# Fitting a minibinder to a Chloroflexota ester cyclase

A methionine in a loop of this ester cyclase from Chloroflexota offers a binder both a flexible, greasy side chain and a backbone available for hydrogen bonds. Our starting design, a 66-residue minibinder with two interface helices, uses both.

Target: MSSPRRYAGATAAQRPSILPAAPWSARNSYPKGEIHMYGTIARVTAPPANVGTMQALAQRIGMAPGQVARYIFQADADPGELWLVALFESKDAYWANARSPEQHARYLELRSLLNADPEWHDGAVIEAAIGAAAADRNAASVRRVYDELINQENKAVIDELFAPDVVIHDPFMGTMQGMDAFRQLLGLFDTAFPHHRVTVEAIMEQGDLVCVLHTHTATHTGPFMGAAPTGRSIVVNGLELFRMAGGKIVEFWRKDDDASLLMQLGILPAPAAA

Starting binder: MSYGVDPDAYMAFFSNFPENFLKQYGPELAKIYLRLVIKTGEESDDDDELAKAVAAEAKKFLKRLE

That methionine is Met225. In what follows, residues numbered above 170 are the target's, and those up to 66 are the binder's. All structures and binding changes come from a prediction model, not from measurement. Each step modifies the incumbent, the best design so far, and is judged against it.

## p.Ala9Gly

Ala9, in the first helix, rests against Gln184. Is predicted binding gained or reduced with glycine?

Neither; it is about the same, and the incumbent stays. Gly9 only grazes Gln184, so the methyl group probably contributes little.

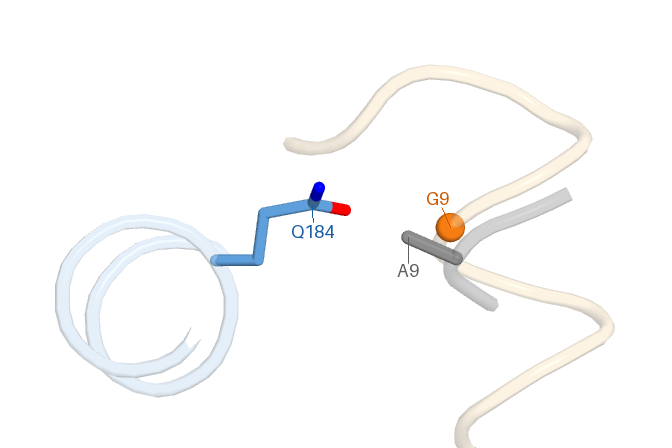
p.Ala9Gly beside Gln184, with the old side chain gray, the new orange and the target blue. Here and below, any dashes link polar atoms that lie close in one sampled model; only those that persist from model to model count as bonds in the text.

## p.Phe17Met/p.Leu36Met/p.Val37Ser

Phe17 lies against Phe172, Met173 and Met225. In the second helix, Leu36 meets Ile267 and Val37 meets Gly226. Do these substitutions tighten or loosen the modelled complex?

They loosen it and are dropped. The model cannot place this binder reliably. Losing an aromatic ring and a hydrophobic valine could both matter, but their effects cannot be separated.

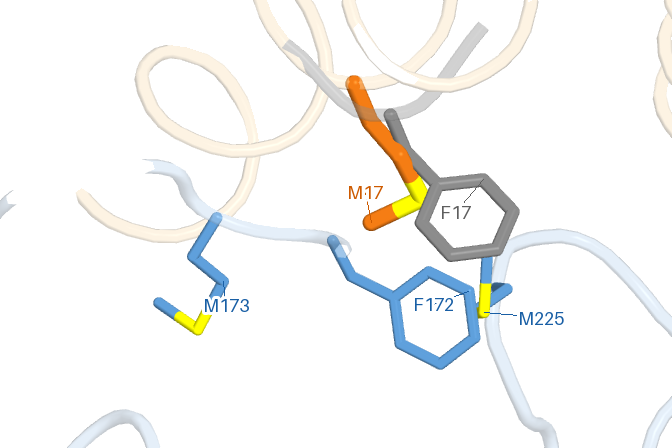
p.Phe17Met with Phe172, Met173 and Met225.

## p.Phe14Leu/p.Asn16Gln/p.Asn20Gln

Phe14 touches Met225, while Asn16 and Asn20 hydrogen-bond to the backbones of Met173 and Phe172, respectively. True or false: these substitutions change predicted binding very little.

False; it deteriorates sharply, and the incumbent stands. No trustworthy arrangement emerges. Longer amides may overshoot their backbone partners, or leucine may cover Met225 poorly.

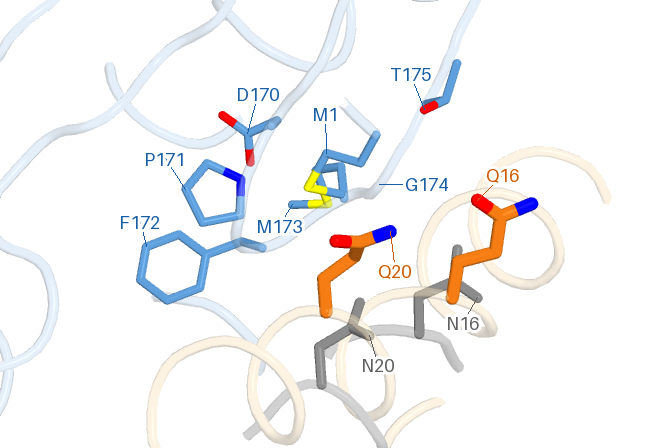
p.Asn16Gln and p.Asn20Gln beside the target stretch from Asp170 to Thr175.

## p.Phe17Glu

Phe17 sits among Phe172, Met173 and Met225. Is computed binding gained or reduced with glutamate there?

Greatly reduced, so Phe17 stays. The binder's position is again uncertain. A carboxylate is costly to strip of water, and these nonpolar neighbours would presumably offer nothing in return.

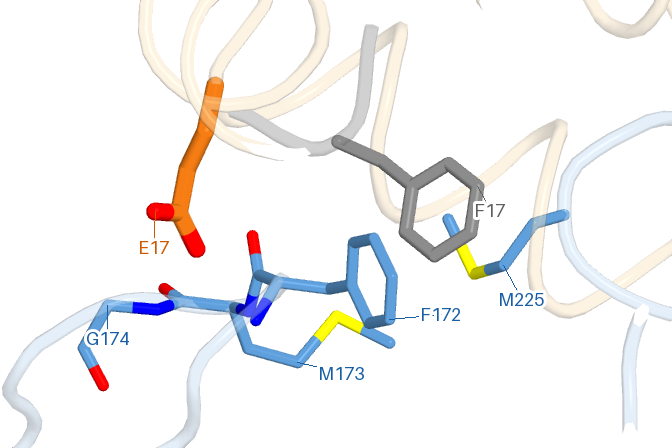
p.Phe17Glu laid onto the earlier design's pose, with Phe172, Met173, Gly174 and Met225.

## p.Tyr25Phe

Tyr25 contacts Phe172, Ala259, Leu262 and Leu268, and hydrogen-bonds to the Ala259 backbone. In the model, does removing its hydroxyl tighten or loosen the complex?

It tightens the complex, giving a new incumbent. Phe25 keeps those neighbours without the hydrogen bond, and the bond from Thr40 to Gly226 also goes. In so nonpolar a setting, the hydroxyl may cost more to bury than its bond repays.

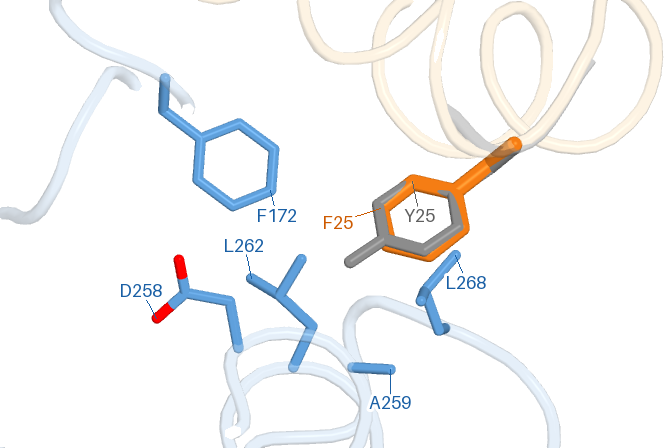
p.Tyr25Phe among Phe172, Asp258, Ala259, Leu262 and Leu268.

## p.Leu29Met

Leu29, in the second helix, leans on Leu268 and Pro269. True or false: methionine changes predicted binding very little.

True, and the incumbent is retained. Met29 reaches the same partners, so these similarly sized hydrophobic side chains appear interchangeable here.

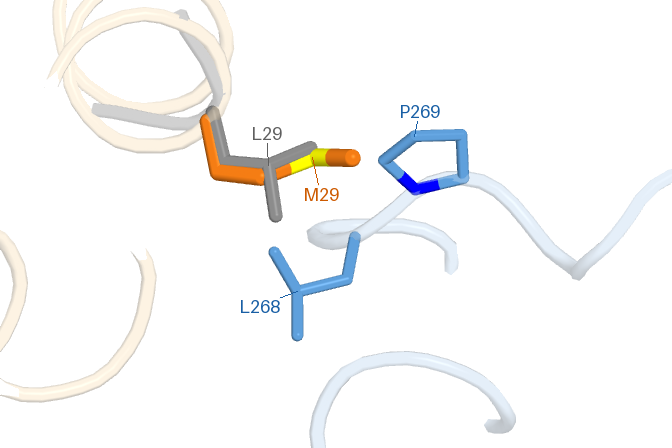
p.Leu29Met against Leu268 and Pro269.

## p.Leu29Asn

Leu29 still spans Leu268 and Pro269. Is predicted binding gained or reduced with a polar asparagine?

Gained, and Asn29 is carried forward. It touches only Leu268, and a hydrogen bond from the Gly4 backbone to Thr191 disappears. These contacts do not explain the improvement.

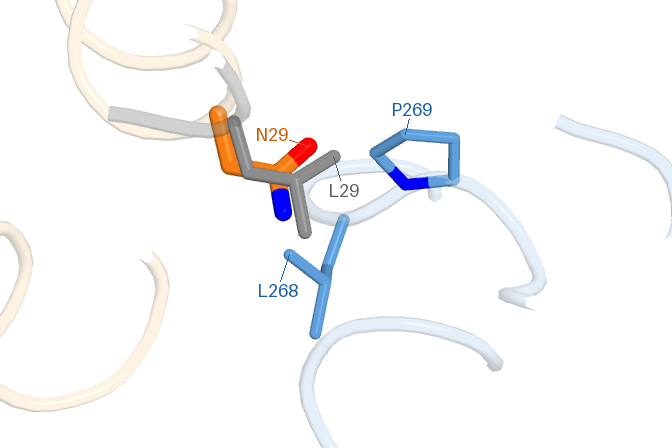
p.Leu29Asn beside Leu268 and Pro269.

## p.Ser2Asn/p.Phe14Trp/p.Leu36Ile

Ser2, in the N-terminal loop, brushes Pro223; Phe14 meets Met225, and Leu36 meets Ile267. Do these substitutions tighten or loosen the computed complex?

They tighten it, and all enter the incumbent. Asn2 skims Thr191 and Pro223, while Trp14 and Ile36 keep their predecessors' partners. Phe25 picks up Asp258, and Tyr10 loses its bond to Met225. The broader indole might cover Met225 better, but this step cannot assign credit.

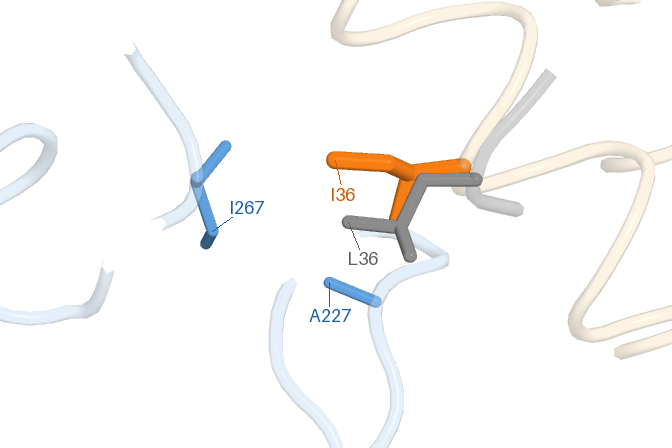
p.Leu36Ile with Ala227 and Ile267.

## p.Asn29Tyr

Asn29 contacts just Leu268. True or false: tyrosine makes little difference to predicted binding.

False; binding deteriorates, and Asn29 remains. Tyr29 reaches Pro269 as well, but Phe25 loses Phe172 and Asp6 no longer rests on Gln184. Leucine, methionine and tyrosine all touch Pro269 and all trail asparagine, suggesting that a compact polar residue lets the binder seat better.

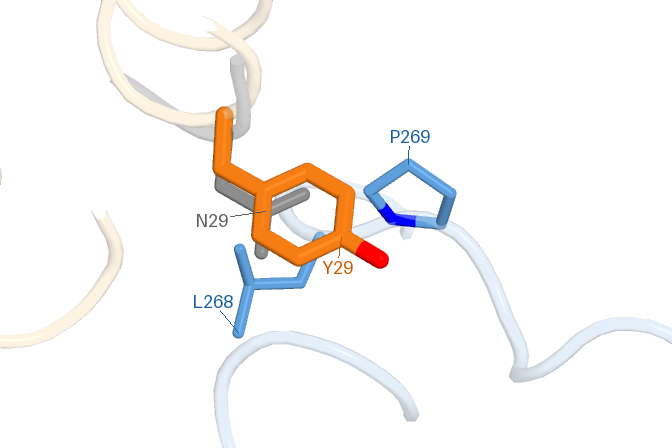
p.Asn29Tyr against Leu268 and Pro269.

## p.Tyr3Arg

Tyr3, in the N-terminal loop, lies against Pro223. Is predicted binding gained or reduced with arginine?

Reduced by a wide margin, so Tyr3 is kept. Arg3 finds no lasting partner, and Val5 and Asp6 lose their contact and hydrogen bonds with Gln184. Aromatic rings pair well with proline, and this pairing probably anchors the loop.

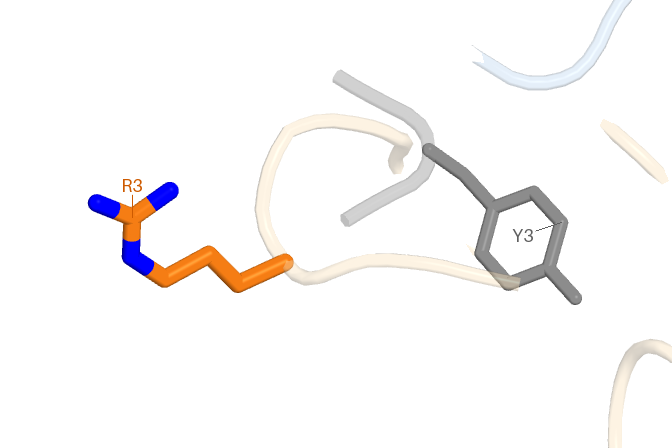
p.Tyr3Arg, with the old binder laid onto the new pose and no target residue near enough to draw.

## p.Gln24Arg/p.Ile36His

Gln24 hydrogen-bonds to the Pro171 backbone, and Ile36 touches Ile267. Does this pair tighten or loosen the modelled complex?

It tightens the complex and becomes the incumbent. Arg24 lies along Pro171 and Phe172 and forms a salt bridge with Asp258, despite the like charge of Arg254 nearby. His36 reaches Ala227 as well as Ile267, and Tyr10 regains its bond to Met225. The salt bridge is an attractive explanation, but either substitution could be responsible.

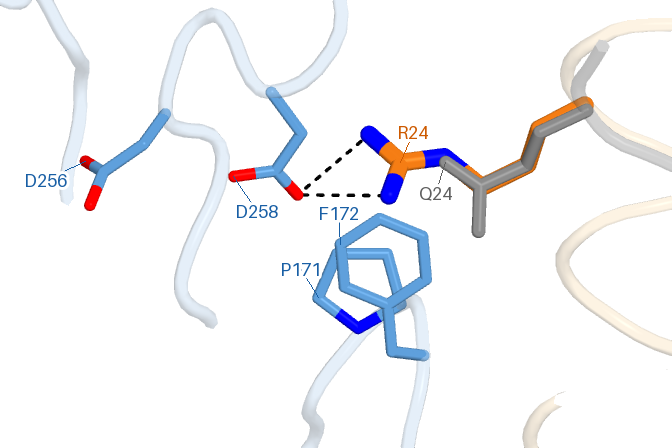
p.Gln24Arg with Pro171, Phe172, Asp256 and Asp258.

## p.Phe13Tyr/p.Trp14Phe

Phe13 nestles among Met173, Met176, Gln184, Leu185, Leu188 and Met225, with Trp14 also on Met225. True or false: these aromatic exchanges leave predicted binding much as it is.

False; it deteriorates severely, and the pair is discarded. Phe14 keeps Met225. Tyr13 bonds to the Ala181 backbone but gives up Leu185, Leu188 and Met225, while Asp6 lets go of Gln184. Satisfying the hydroxyl may pull the ring from its hydrophobic seat.

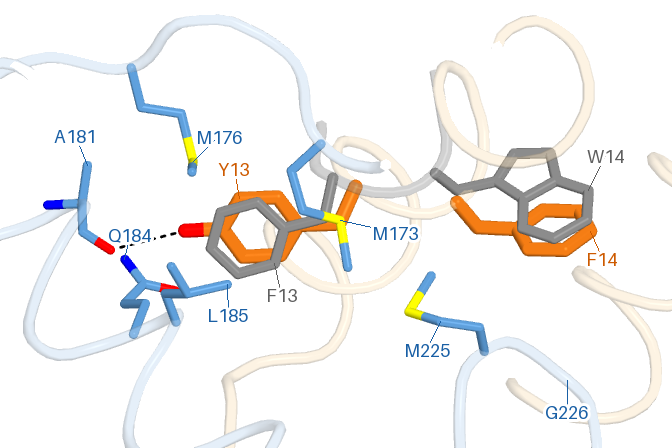
p.Phe13Tyr/p.Trp14Phe with Met173, Met176, Ala181, Gln184, Leu185 and Met225.

## p.Phe13Tyr/p.Trp14Phe/p.Asn16Lys

Phe13 fills its largely hydrophobic pocket, Trp14 covers Met225, and Asn16 bonds to the Met173 backbone. Is computed binding gained or reduced when all three change?

Reduced, so the incumbent holds. Tyr13 now bonds to Gln184 and loses Leu185 and Met225; Asp6 again releases Gln184. Phe14 stays on Met225, and Lys16 merely skirts Phe172 and Met173. The loss is milder than without lysine, for no clear structural reason.

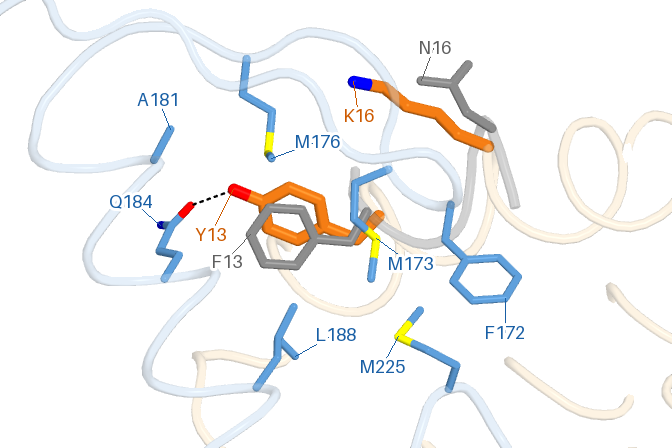
p.Phe13Tyr and p.Asn16Lys with Phe172, Met173, Met176, Gln184, Leu188 and Met225.

## p.Trp14Phe

Trp14's partner is Met225. In the model, does phenylalanine alone tighten or loosen the complex?

It loosens the complex, and Trp14 stays. Phe14 still touches Met225, but Ile32 loses Leu268, and Tyr33 loses Leu262 and its bond to the Phe224 backbone. The larger ring may help position the second helix. This isolates a benefit of tryptophan and suggests that Tyr13 deepens the loss in p.Phe13Tyr/p.Trp14Phe.

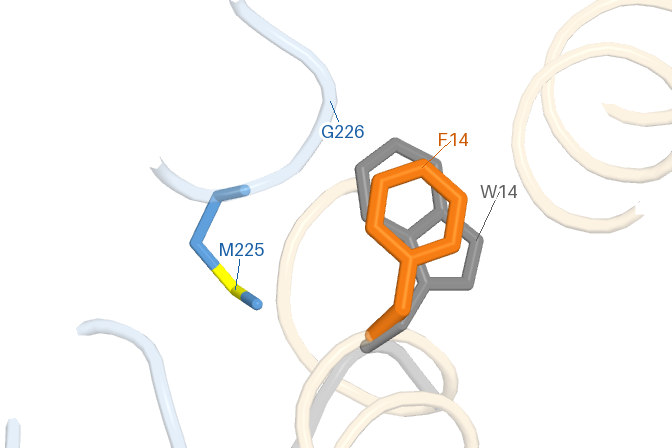
p.Trp14Phe beside Met225 and Gly226.

## p.Phe17Tyr/p.Phe25Leu

Phe17 contacts Phe172 and Met225; Phe25 contacts Phe172, Asp258, Ala259 and Leu262. True or false: this pair hardly alters predicted binding.

False; it falls steeply, and neither substitution is kept. Tyr17 touches only Met173, Leu25 only Leu262, and Asp6 and Ala9 lose contacts with Gln184. Both substituted positions abandon Phe172, a plausible cause, though their shares are unknown.

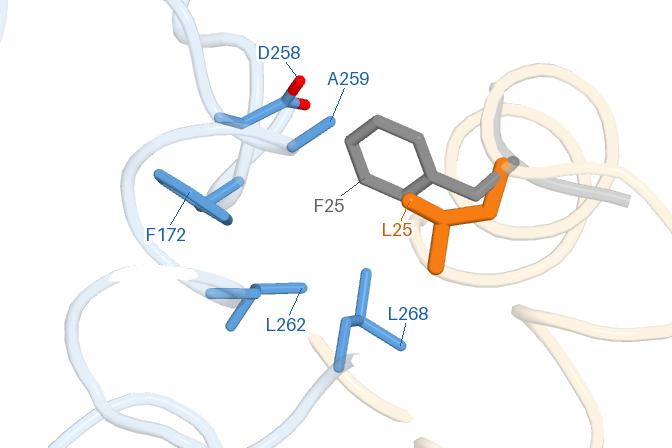
p.Phe25Leu with Phe172, Asp258, Ala259, Leu262 and Leu268.

## p.Phe13Tyr/p.Ser15Asn

Phe13 occupies the pocket lined by methionines, leucines and Gln184, whereas Ser15 has no steady partner. Is predicted binding gained or reduced with this pair?

Reduced, leaving the incumbent in place. Asn15 also lacks a steady partner. Tyr13 bonds to the Ala181 backbone but retains only Met173 and Met176 from the pocket, and Asp6 loses its side-chain bond to Gln184. With Trp14 intact, the hydroxyl is the likelier cause, although it is never tested alone.

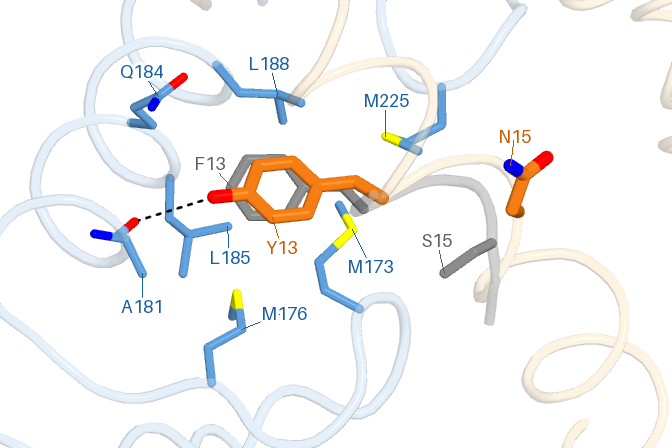
p.Phe13Tyr/p.Ser15Asn with Met173, Met176, Ala181, Gln184, Leu185, Leu188 and Met225.

## What the target asks of a binder

The best design emerges from p.Gln24Arg/p.Ile36His and differs from the start by p.Ser2Asn/p.Phe14Trp/p.Gln24Arg/p.Tyr25Phe/p.Leu29Asn/p.Leu36His. Its predicted binding is far better, and its interface is modelled with confidence.

Final binder: MNYGVDPDAYMAFWSNFPENFLKRFGPENAKIYLRHVIKTGEESDDDDELAKAVAAEAKKFLKRLE

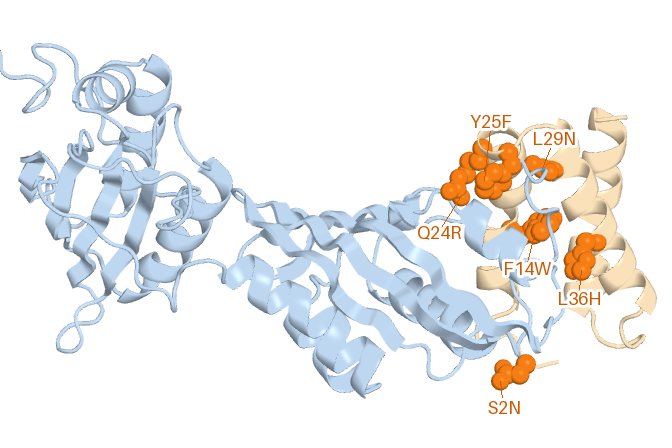
The final complex, with the target pale blue, the binder pale orange and side chains that differ from the start as orange spheres.

The predictions favor aromatic rings across the target's hydrophobic surface: Phe13 among the methionines and leucines, Trp14 on Met225, Phe17 between Phe172 and Met225, and Phe25 between Phe172 and Leu262. Tyr3 against Pro223 appears to secure the N-terminal loop.

Around that core, the favored design hydrogen-bonds to the target's loop backbones through Tyr10, Asn16, Asn20 and Tyr33, and to Gln184 through Asp6. Position 29 does best with compact, polar asparagine. Arg24, facing Asp258, and His36, beside Ala227 and Ile267, are supported only as a pair.

The predictions argue against charged replacements for Tyr3 or Phe17, a smaller ring at 14 and bulk at 29. They also disfavor a hydroxyl on the ring at 25 and probably at 13, where a hydrogen bond seems worth less than a snug nonpolar fit.